User: The target is peptidoglycan beta-N-acetylmuramidase NamZ C-terminal domain-containing protein, possibly just one domain of it.

Target sequence: MLNGQVKPSPNLNTAQSILLYPSTCLFEGTYLNHGRGTQFAFTLVGAPYLKGKFDFSYVPKSIKGMSETPLFQDQVCYGLDLRNYDTSNFRKTKMLNLSWLLELYKASPKKEDFFNSKLSKEMGTIEKLIGVDTFRQQVIDGKSEKEIRASWEPGLSQYKQMRKKYLLYP

Starting nanobody, numbered sequentially along the chain: QVQLQESGGGLVQAGGSLRLSCKASGIIVRRHLMTWYRQAPGKERELVALISLPGNTGTVDSVKGRFTISRDNVQNTVYLEMNNLKPEDTAVYYCNALDVLDYDFYWGQGTQVTVSS

Structure prediction before any mutation:
Amino acid sequence: MLNGQVKPSPNLNTAQSILLYPSTCLFEGTYLNHGRGTQFAFTLVGAPYLKGKFDFSYVPKSIKGMSETPLFQDQVCYGLDLRNYDTSNFRKTKMLNLSWLLELYKASPKKEDFFNSKLSKEMGTIEKLIGVDTFRQQVIDGKSEKEIRASWEPGLSQYKQMRKKYLLYP
Amino acid sequence: QVQLQESGGGLVQAGGSLRLSCKASGIIVRRHLMTWYRQAPGKERELVALISLPGNTGTVDSVKGRFTISRDNVQNTVYLEMNNLKPEDTAVYYCNALDVLDYDFYWGQGTQVTVSS
């Protein structure tokens, strides 16, 4: 059903994808499409197996030169539309959103597939950055967003210190 | 501290090609979301292309099939290969790096691309 909602411009969607990416990159390495195969990469997330759980839907298509074989190509994906999410909170708090991933995990019918790298065909980005292999287990164990964030602080501080040292060498 | 230095701009005839470079120091390009933006006179700065931390790339529709972003992690450099250039591609092109953990943005000084008809 078409409504009178104002659609974001292409430039706003593109800037939106950059501001969301620190949060939506968490979907890389999951069994979810994260907008590849659309003009809205990293601002949409969904999967066919979420039918009936979310109202929003989209269909990934092959896009030459961008995403020629997106996950769930030509299938209806149900999930979240983040194109109009108010990103000002990210700049104010400098904190990524974990609740989207946790909501999608909770809604997934086969939780054992959610982090299966063979199915996702991607490695998780945040795990590479902080060097902690426990994130997936924390989600499986039902840890709260606050608990997960607290577990990052020692590794994040050490990474930032190491990065300073490393960046002194060209 | 952090420096992004663009190069490779210039004057080119329509249909021509250019390769822009963004050499980074003070950051490691494979650990940042690297993006090319452009700004034409009197217009807002707009996204052109990005390359994610794992190496996934994307381009906006107006340059799809003509521009390709790539990354050289050894040289700590990001590239924008621009083919079949059009007068509407005339702009200052900027390299950007986003730290995905603390939302800090770093900008280059820009390089001028001018496409004559």
């Amino acid at each position: 059903m078409l409504n009178g909602q104002v659609k974001p411009s292409p430039n706003l969607n593109t800037a939106q994808s950059i501001l969301l990416y620190p949060s939506t990159c968490l979907f890389e390495g999951t069994y979810l499409n994260h907008g590849r195969g659309t003009q809205f990469a990293f601002t949409l997330v969904g999967a066919p197996y979420l039918k009936g759980k979310f109202d929003f839907s989209y269909v990934p298509k092959s896009i030459k030169g961008m995403s020629e074989t997106p996950l769930f190509q030509d299938q209806v994906c149900y999930g979240l539309d983040l194109r109009n999410y108010d990103t000002s909170n990210f700049r104010k708090t400098k904190m990524l959103n974990l609740s989207w991933l946790l909501e999608l995990y909770k809604a997934s019918p086969k939780k054992e597939d959610f982090f299966n790298s063979k199915l996702s065909k991607e490695m998780g980005t945040i795990e590479k950055l902080i060097g902690v292999d426990t994130f997936r287990q924390q989600v499986i164990d039902g840890k709260s967003e606050k608990e997960i964030r607290a577990s990052w602080e020692p590794g994040l501080s050490q990474y930032k210190q190491m990065r300073k040292k490393y960046l002194l060498y060209p | 501290q952090v420096q992004l230095q663009e190069s490779g701009g210039g004057l080119v005839q329509a249909g021509g090609s250019l390769r822009l470079s963004c050499k980074a120091s003070g950051i490691i390009v494979r650990r940042h979301l690297m993006t090319w933006y452009r700004q034409a006179p009197g217009k807002e700065r707009e996204l052109v292309a990005l390359i994610s931390l794992p190496g996934n790339t994307g381009t906006v529709d107006s340059v799809k099939g003509r521009f390709t972003i790539s990354r050289d992690n050894v040289q700590n450099t990001v590239y924008l290969e621009m083919n079949n250039l059009k007068p509407e591609d005339t702009a200052v092109y900027y390299c950007n790096a986003l730290d995905v953990l603390d939302y800090d943005f770093y900008w280059g000084q820009g390089t001028q691309v001018t496409v004559s008809s």

Reply: The structures and binding effects here are all computed rather than measured, so they may be mistaken.

User: What does Arg31→Leu, in the nanobody's CDR1, do?

Reply: Predicted binding is essentially unchanged. A positive side chain becomes hydrophobic, but neither version settles reliably on the target, so there are no contacts to compare. The starting design remains the running best.

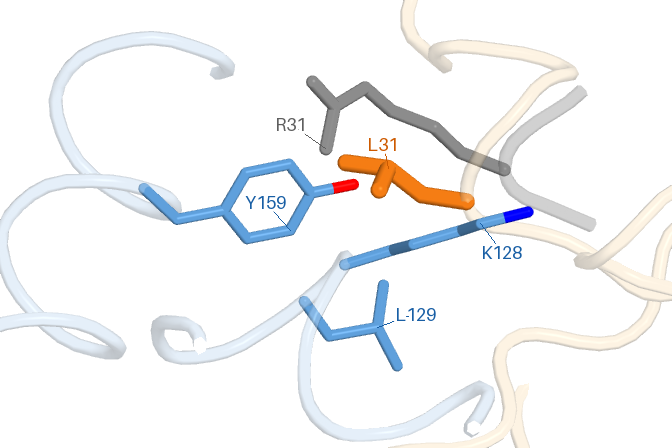
Arg31→Leu with target Lys128, Leu129 and Tyr159, showing the old side chain in gray, the new one in orange and target residues in blue. Each close-up shows one of several predicted models, with close polar atoms joined by dashes; the discussion ignores those that don't recur across predictions.

User: What about Phe105→Met in CDR3?

Reply: This also leaves predicted binding about the same. Replacing a rigid ring with a flexible chain does nothing to resolve where the nanobody sits, and Phe105 stays.

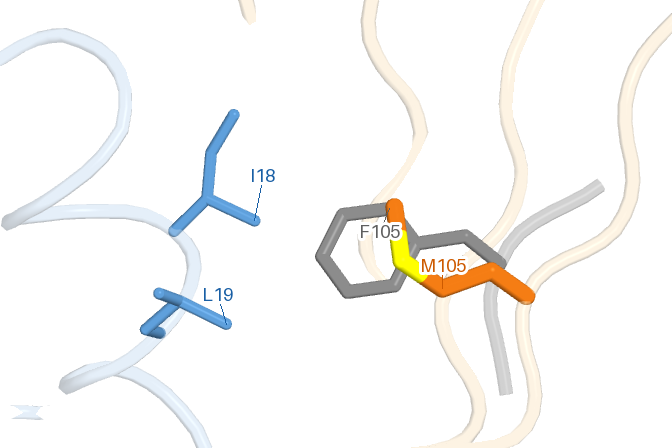
Phe105→Met with target Ile18 and Leu19.

User: And Ile28→Tyr in CDR1?

Reply: No real change in binding is predicted. Tyrosine offers a ring and a hydroxyl, but the placement is still uncertain and the mutation is dropped.

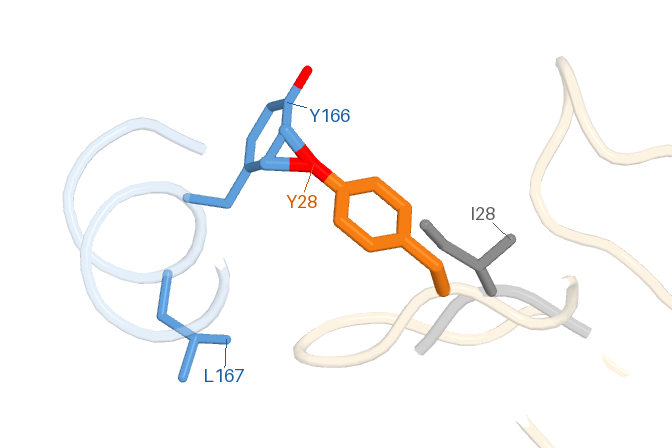
Ile28→Tyr with target Tyr166 and Leu167.

User: How does Leu101→His in CDR3 fare?

Reply: It is predicted to impair binding, so Leu101 stays. Histidine is more polar, which may matter if this position needs to be buried, though neither model is reliable enough to show that.

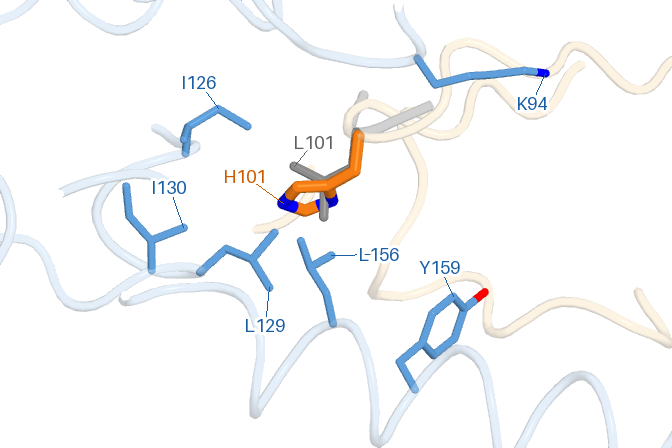
Leu101→His with target Ile126, Leu129, Ile130 and Leu156.

User: The next step pairs Arg31→Asn with Tyr103→Ser in CDR3. What happens?

Reply: Predicted binding is weaker, and both are discarded. The pair removes a charge and a large ring, but no trustworthy contacts show which loss matters.

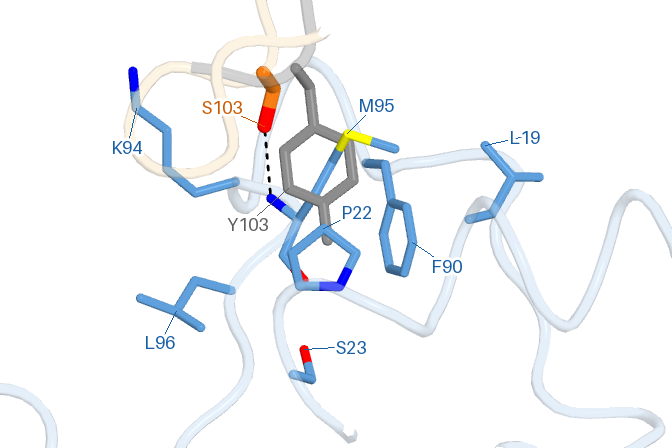
Tyr103→Ser with target Phe90, Lys94, Met95 and Leu96.

User: What about Arg31→Lys together with Gly58→Phe in CDR2?

Reply: Predicted binding holds about level. Lysine preserves the charge and phenylalanine adds bulk, yet the nanobody still has no clear position on the target. Neither is kept.

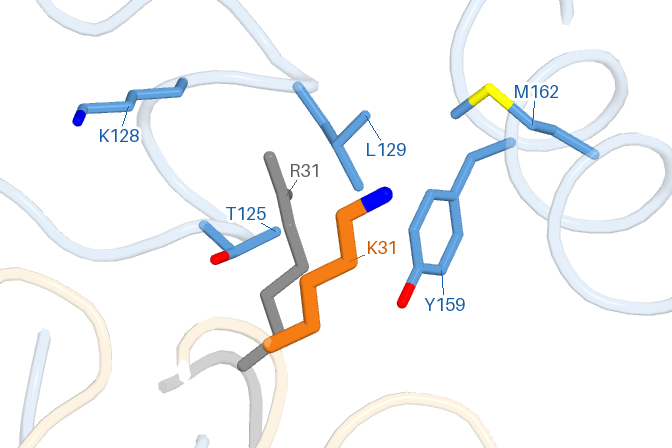
Arg31→Lys with target Thr125, Lys128, Leu129 and Tyr159.

User: And Tyr103→Arg on its own?

Reply: That is predicted to impair binding. Contacts remain uncertain, but both steps that remove this tyrosine fare worse, hinting that its ring is useful. The running best is still the starting design.

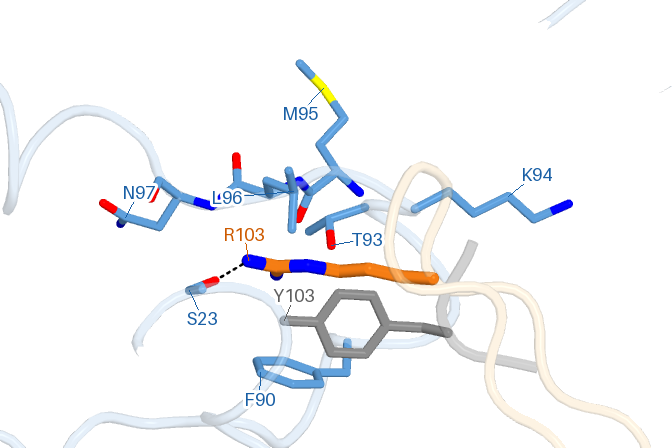
Tyr103→Arg with target Phe90, Lys94, Met95 and Leu96.

User: What does Leu33→Phe in CDR1 do?

Reply: It is predicted to improve binding, and this design becomes the running best. The nanobody now takes up a defined position, with Phe33 resting against Tyr21 and Pro22 in a target helix. Aromatic rings pair well with both tyrosine and proline, so the broader, flatter side chain plausibly provides an anchor that leucine does not.

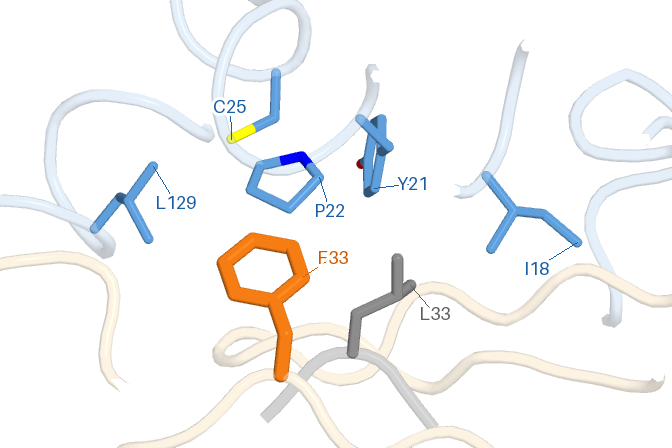
Leu33→Phe with target Ile18, Tyr21, Pro22 and Cys25.

User: On top of that, what about His32→Phe in CDR1 with Phe105→Tyr?

Reply: Predicted binding is stronger, and both mutations join the running best. The nanobody's His32 has no lasting contact, while Phe32 just grazes target Tyr159. At position 105, phenylalanine lies against target Arg91, whereas tyrosine only brushes it. These small shifts do not explain the gain, and neither mutation can be credited alone.

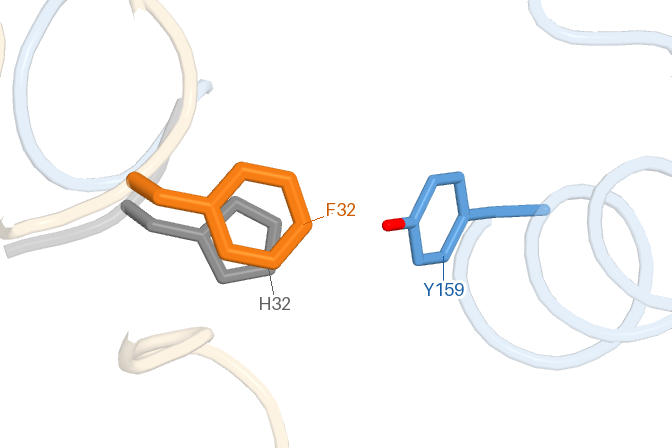
His32→Phe with target Tyr159.

User: How does Gly55→Tyr in CDR2 turn out?

Reply: Predicted binding is weaker, so Gly55 stays. The glycine lightly touches target Val6, while the tyrosine finds no consistent partner. Elsewhere, the nanobody's Ser52 and Tyr103 lose contact with target Tyr21 and Phe90, and its Asp61 loses a hydrogen bond to target Asn13.

The nanobody's Leu98 does reach target Met95, and its Tyr103 meets and hydrogen-bonds to target Arg149, but these evidently do not compensate. The loop may need glycine's small size or backbone freedom.

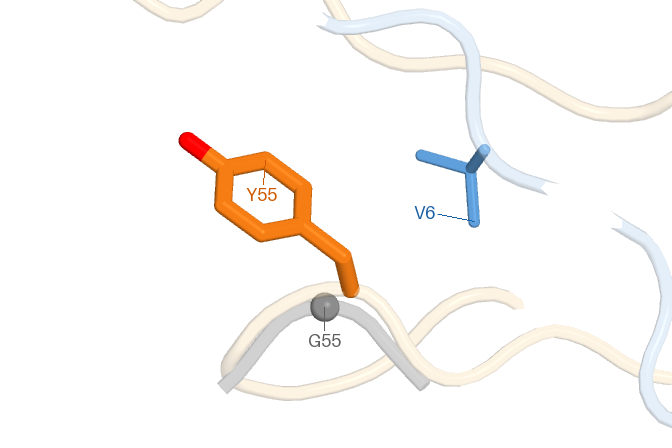
Gly55→Tyr with target Val6.

User: What about Leu53→Phe in CDR2 with Asp102→Leu in CDR3?

Reply: Together they are predicted to impair binding and are not kept. Either side chain at 53 sits against target Leu129. The nanobody's Asp102 touches target Leu156 and forms a salt bridge with Lys160, whereas Leu102 lies along target Tyr159, Lys160 and Arg163 without pairing with either charge.

The nanobody's Asp99 gains contact and a hydrogen bond with target Tyr159. Losing the salt bridge is a plausible cost, although Phe53 could also contribute.

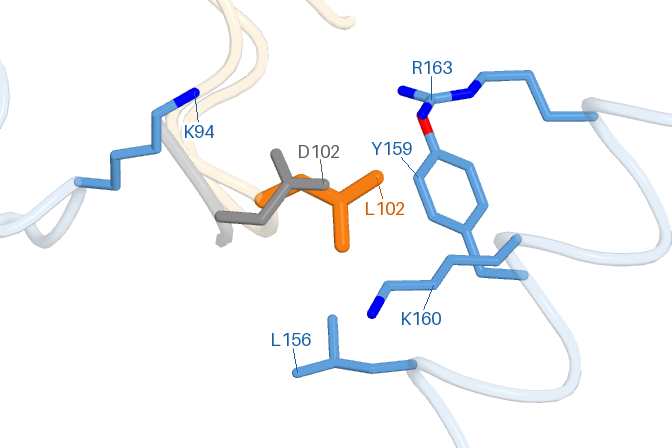
Asp102→Leu with target Leu156, Tyr159, Lys160 and Arg163.

User: And Pro54→Val in CDR2?

Reply: Predicted binding hardly moves, and Pro54 stays. Proline only skims target Thr125, while valine makes fuller contact with it and with Lys128. The hydrogen bond from the nanobody's Asp61 to target Asn13 disappears, so the gain and loss may cancel.

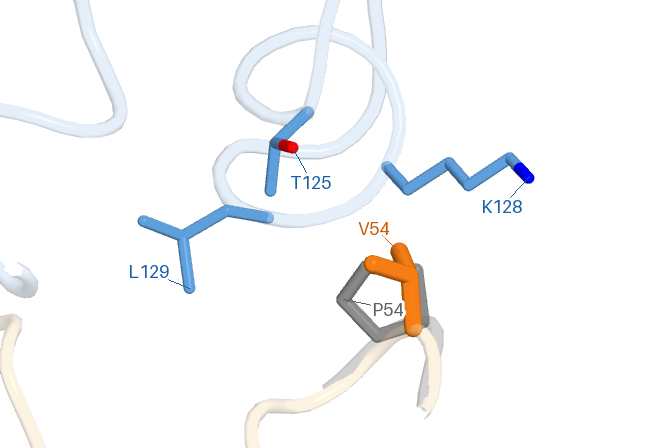
Pro54→Val with target Thr125, Lys128 and Leu129.

User: What does Leu53→Tyr do by itself?

Reply: It is predicted to impair binding and is set aside. The nanobody's leucine nestles against Leu129 in a target helix, but tyrosine gives that up for a glancing touch on target Thr125. Phenylalanine preserves the Leu129 contact in the earlier pair, so the added hydroxyl or length may be what suits this hydrophobic spot poorly.

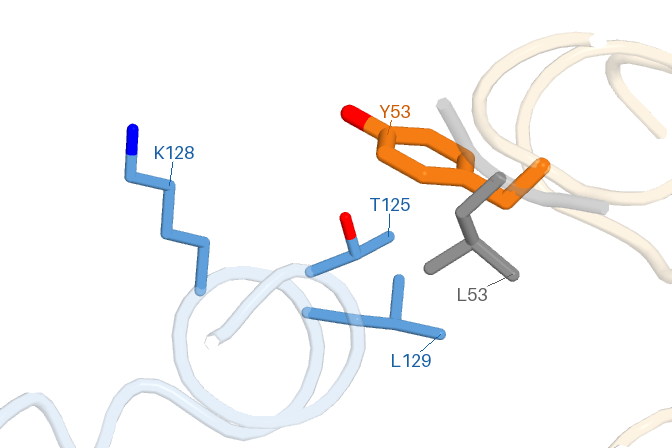
Leu53→Tyr with target Thr125, Lys128 and Leu129.

User: Next come Asp99→Ser and Asp102→Glu, both in CDR3. What is the result?

Reply: Predicted binding is much weaker, and both aspartates stay. In the running best, Asp99 forms a salt bridge with target Arg163 and Asp102 forms one with target Lys160. Ser99 holds no stable contact. The longer Glu102 takes over Arg163, but leaves target Leu156 and touches Lys160 without bridging to it. The nanobody's Asp61 also loses its hydrogen bond to target Asn13.

One acid probably cannot replace two against this positively charged helix, though the mutations' separate effects are unknown.

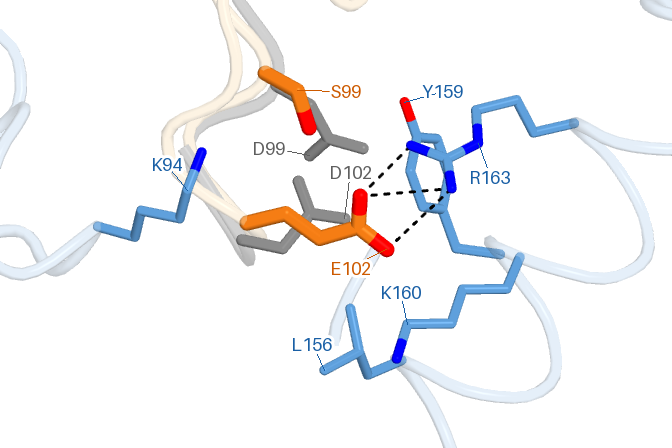
Asp99→Ser and Asp102→Glu with target Leu156, Tyr159, Lys160 and Arg163.

User: How about Gly26→Arg in CDR1?

Reply: This is predicted to improve binding, and it enters the running best. Glycine makes only faint contact with target Arg163. Arginine reaches further, hydrogen-bonding to the backbone of target Tyr166 and lying against Leu167. Its long stem can cover a hydrophobic side chain while its tip donates a hydrogen bond, which likely suits this spot.

The nanobody's Val100 and Leu101 also gain contacts with target Pro22 and Ile130, respectively, suggesting a snugger fit for CDR3.

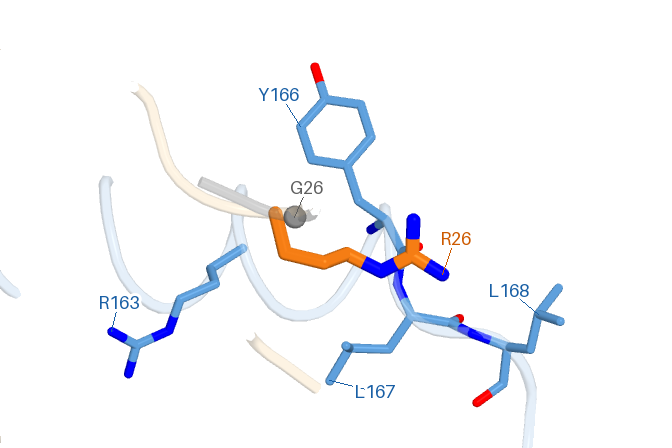
Gly26→Arg with target Arg163, Tyr166 and Leu167.

User: What does Tyr103→Arg do in this newer design?

Reply: Predicted binding is far weaker, so Tyr103 stays. The tyrosine fits against target Phe90, Lys94, Met95 and Leu96, while arginine retains only Lys94. The nanobody's Leu101 also loses target Leu129, although its Arg31 and Leu98 pick up target Tyr159 and Met95.

Arginine probably fails to cover this largely hydrophobic patch, and it brings a positive charge next to a lysine. A need for the ring would also fit both earlier steps at this position.

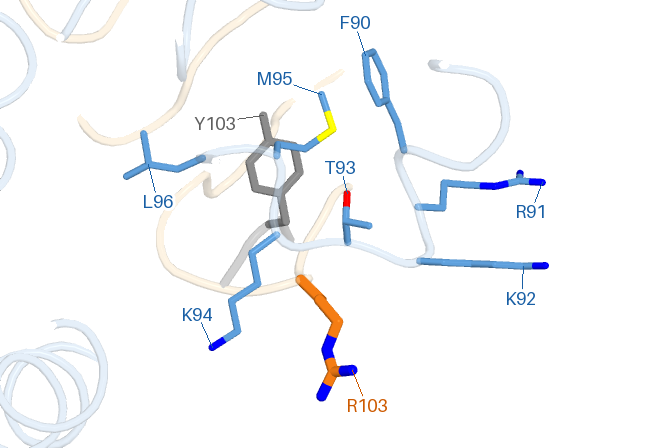
Tyr103→Arg with target Phe90, Lys94, Met95 and Leu96.

User: And Thr57→Val in CDR2?

Reply: Predicted binding is about the same, and Thr57 is retained. Threonine brushes target Pro10 and Leu12. Valine, similar in shape but nonpolar, instead meets target Pro8 and makes a backbone-to-backbone hydrogen bond with Ser9. The nanobody's Leu101 loses target Ile130, so the contacts seem to shift without a net benefit.

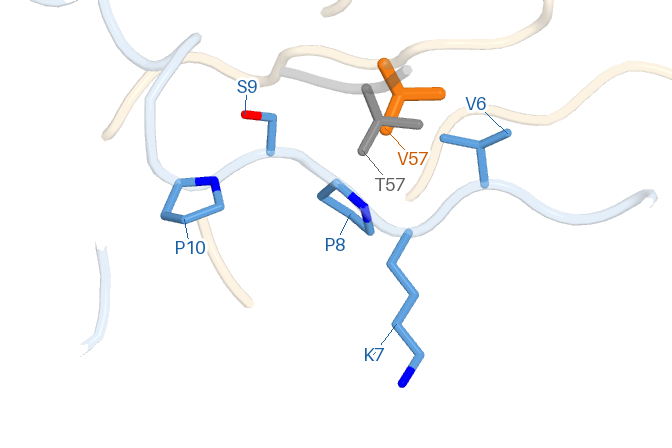
Thr57→Val with target Pro8, Ser9 and Pro10.

User: What happens with Pro54→Phe and, in CDR3, Leu98→Met?

Reply: The pair is predicted to impair binding severely and is discarded. Beforehand, the nanobody's Pro54 grazes target Thr125 and its Leu98 rests on target Pro22. Afterwards, the nanobody can no longer be placed reliably. Since valine is tolerated at 54, proline itself seems dispensable. Phenylalanine may be too bulky, or methionine may fit poorly against Pro22, and this step cannot separate the two.

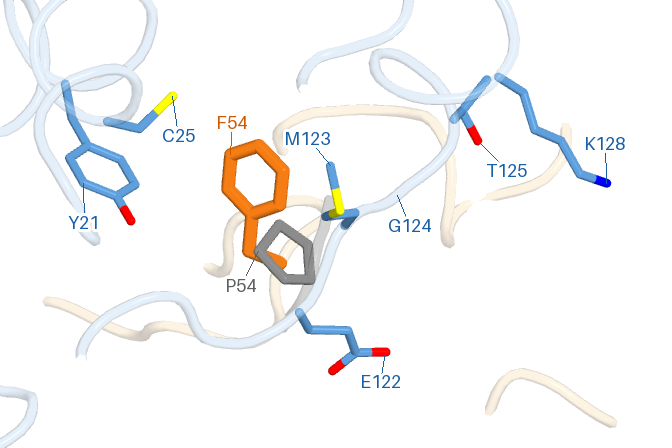
Pro54→Phe with target Tyr21, Cys25, Thr125 and Lys128.

User: Which design is best overall?

Reply: The one carrying Gly26→Arg, His32→Phe, Leu33→Phe and Phe105→Tyr. Its predicted binding is far stronger than the starting design's, though its modelled interface is only moderately certain.

Final sequence: QVQLQESGGGLVQAGGSLRLSCKASRIIVRRFFMTWYRQAPGKERELVALISLPGNTGTVDSVKGRFTISRDNVQNTVYLEMNNLKPEDTAVYYCNALDVLDYDYYWGQGTQVTVSS

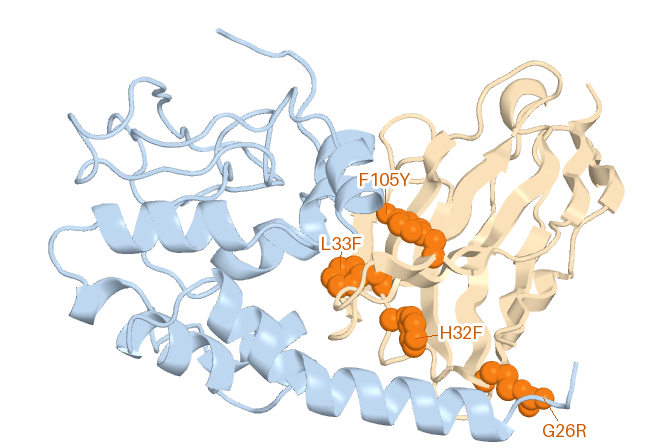
The whole final complex, with the target in pale blue, the nanobody in pale orange and side chains that differ from the start as orange spheres.

User: So what does this target want from a binder?

Reply: The predictions favor hydrophobic cover over three patches. Target Tyr21 and Pro22 suit an aromatic ring at nanobody position 33, with Leu98 and Val100 also meeting Pro22. Target Phe90, Lys94, Met95 and Leu96 suit tyrosine at 103. Target Leu129 suits leucines at 53 and 101, the latter also reaching Ile130 and Leu156. The nanobody's Leu47 and Leu50 add cover over target Ile18, though no step tests them.

Around these patches, the predictions favor well-placed polar groups, notably arginine at 26 reaching the backbone of target Tyr166. The final model also has untested links from the nanobody's Asp104 to target Lys94, its Asn56 to target Tyr21, and its Thr59 and Asp61 backbone to target Leu12 and Asn13. Aspartates at 99 and 102 look worth keeping near target Arg163 and Lys160, although the evidence comes from paired mutations and their salt bridges are not among the final model's contacts.

The predictions argue against arginine at 103, histidine at 101, tyrosine at 53 or 55, and phenylalanine at 54 combined with methionine at 98. Extra local contact, as with valine at 54 or 57, brings no predicted gain when contacts slip elsewhere.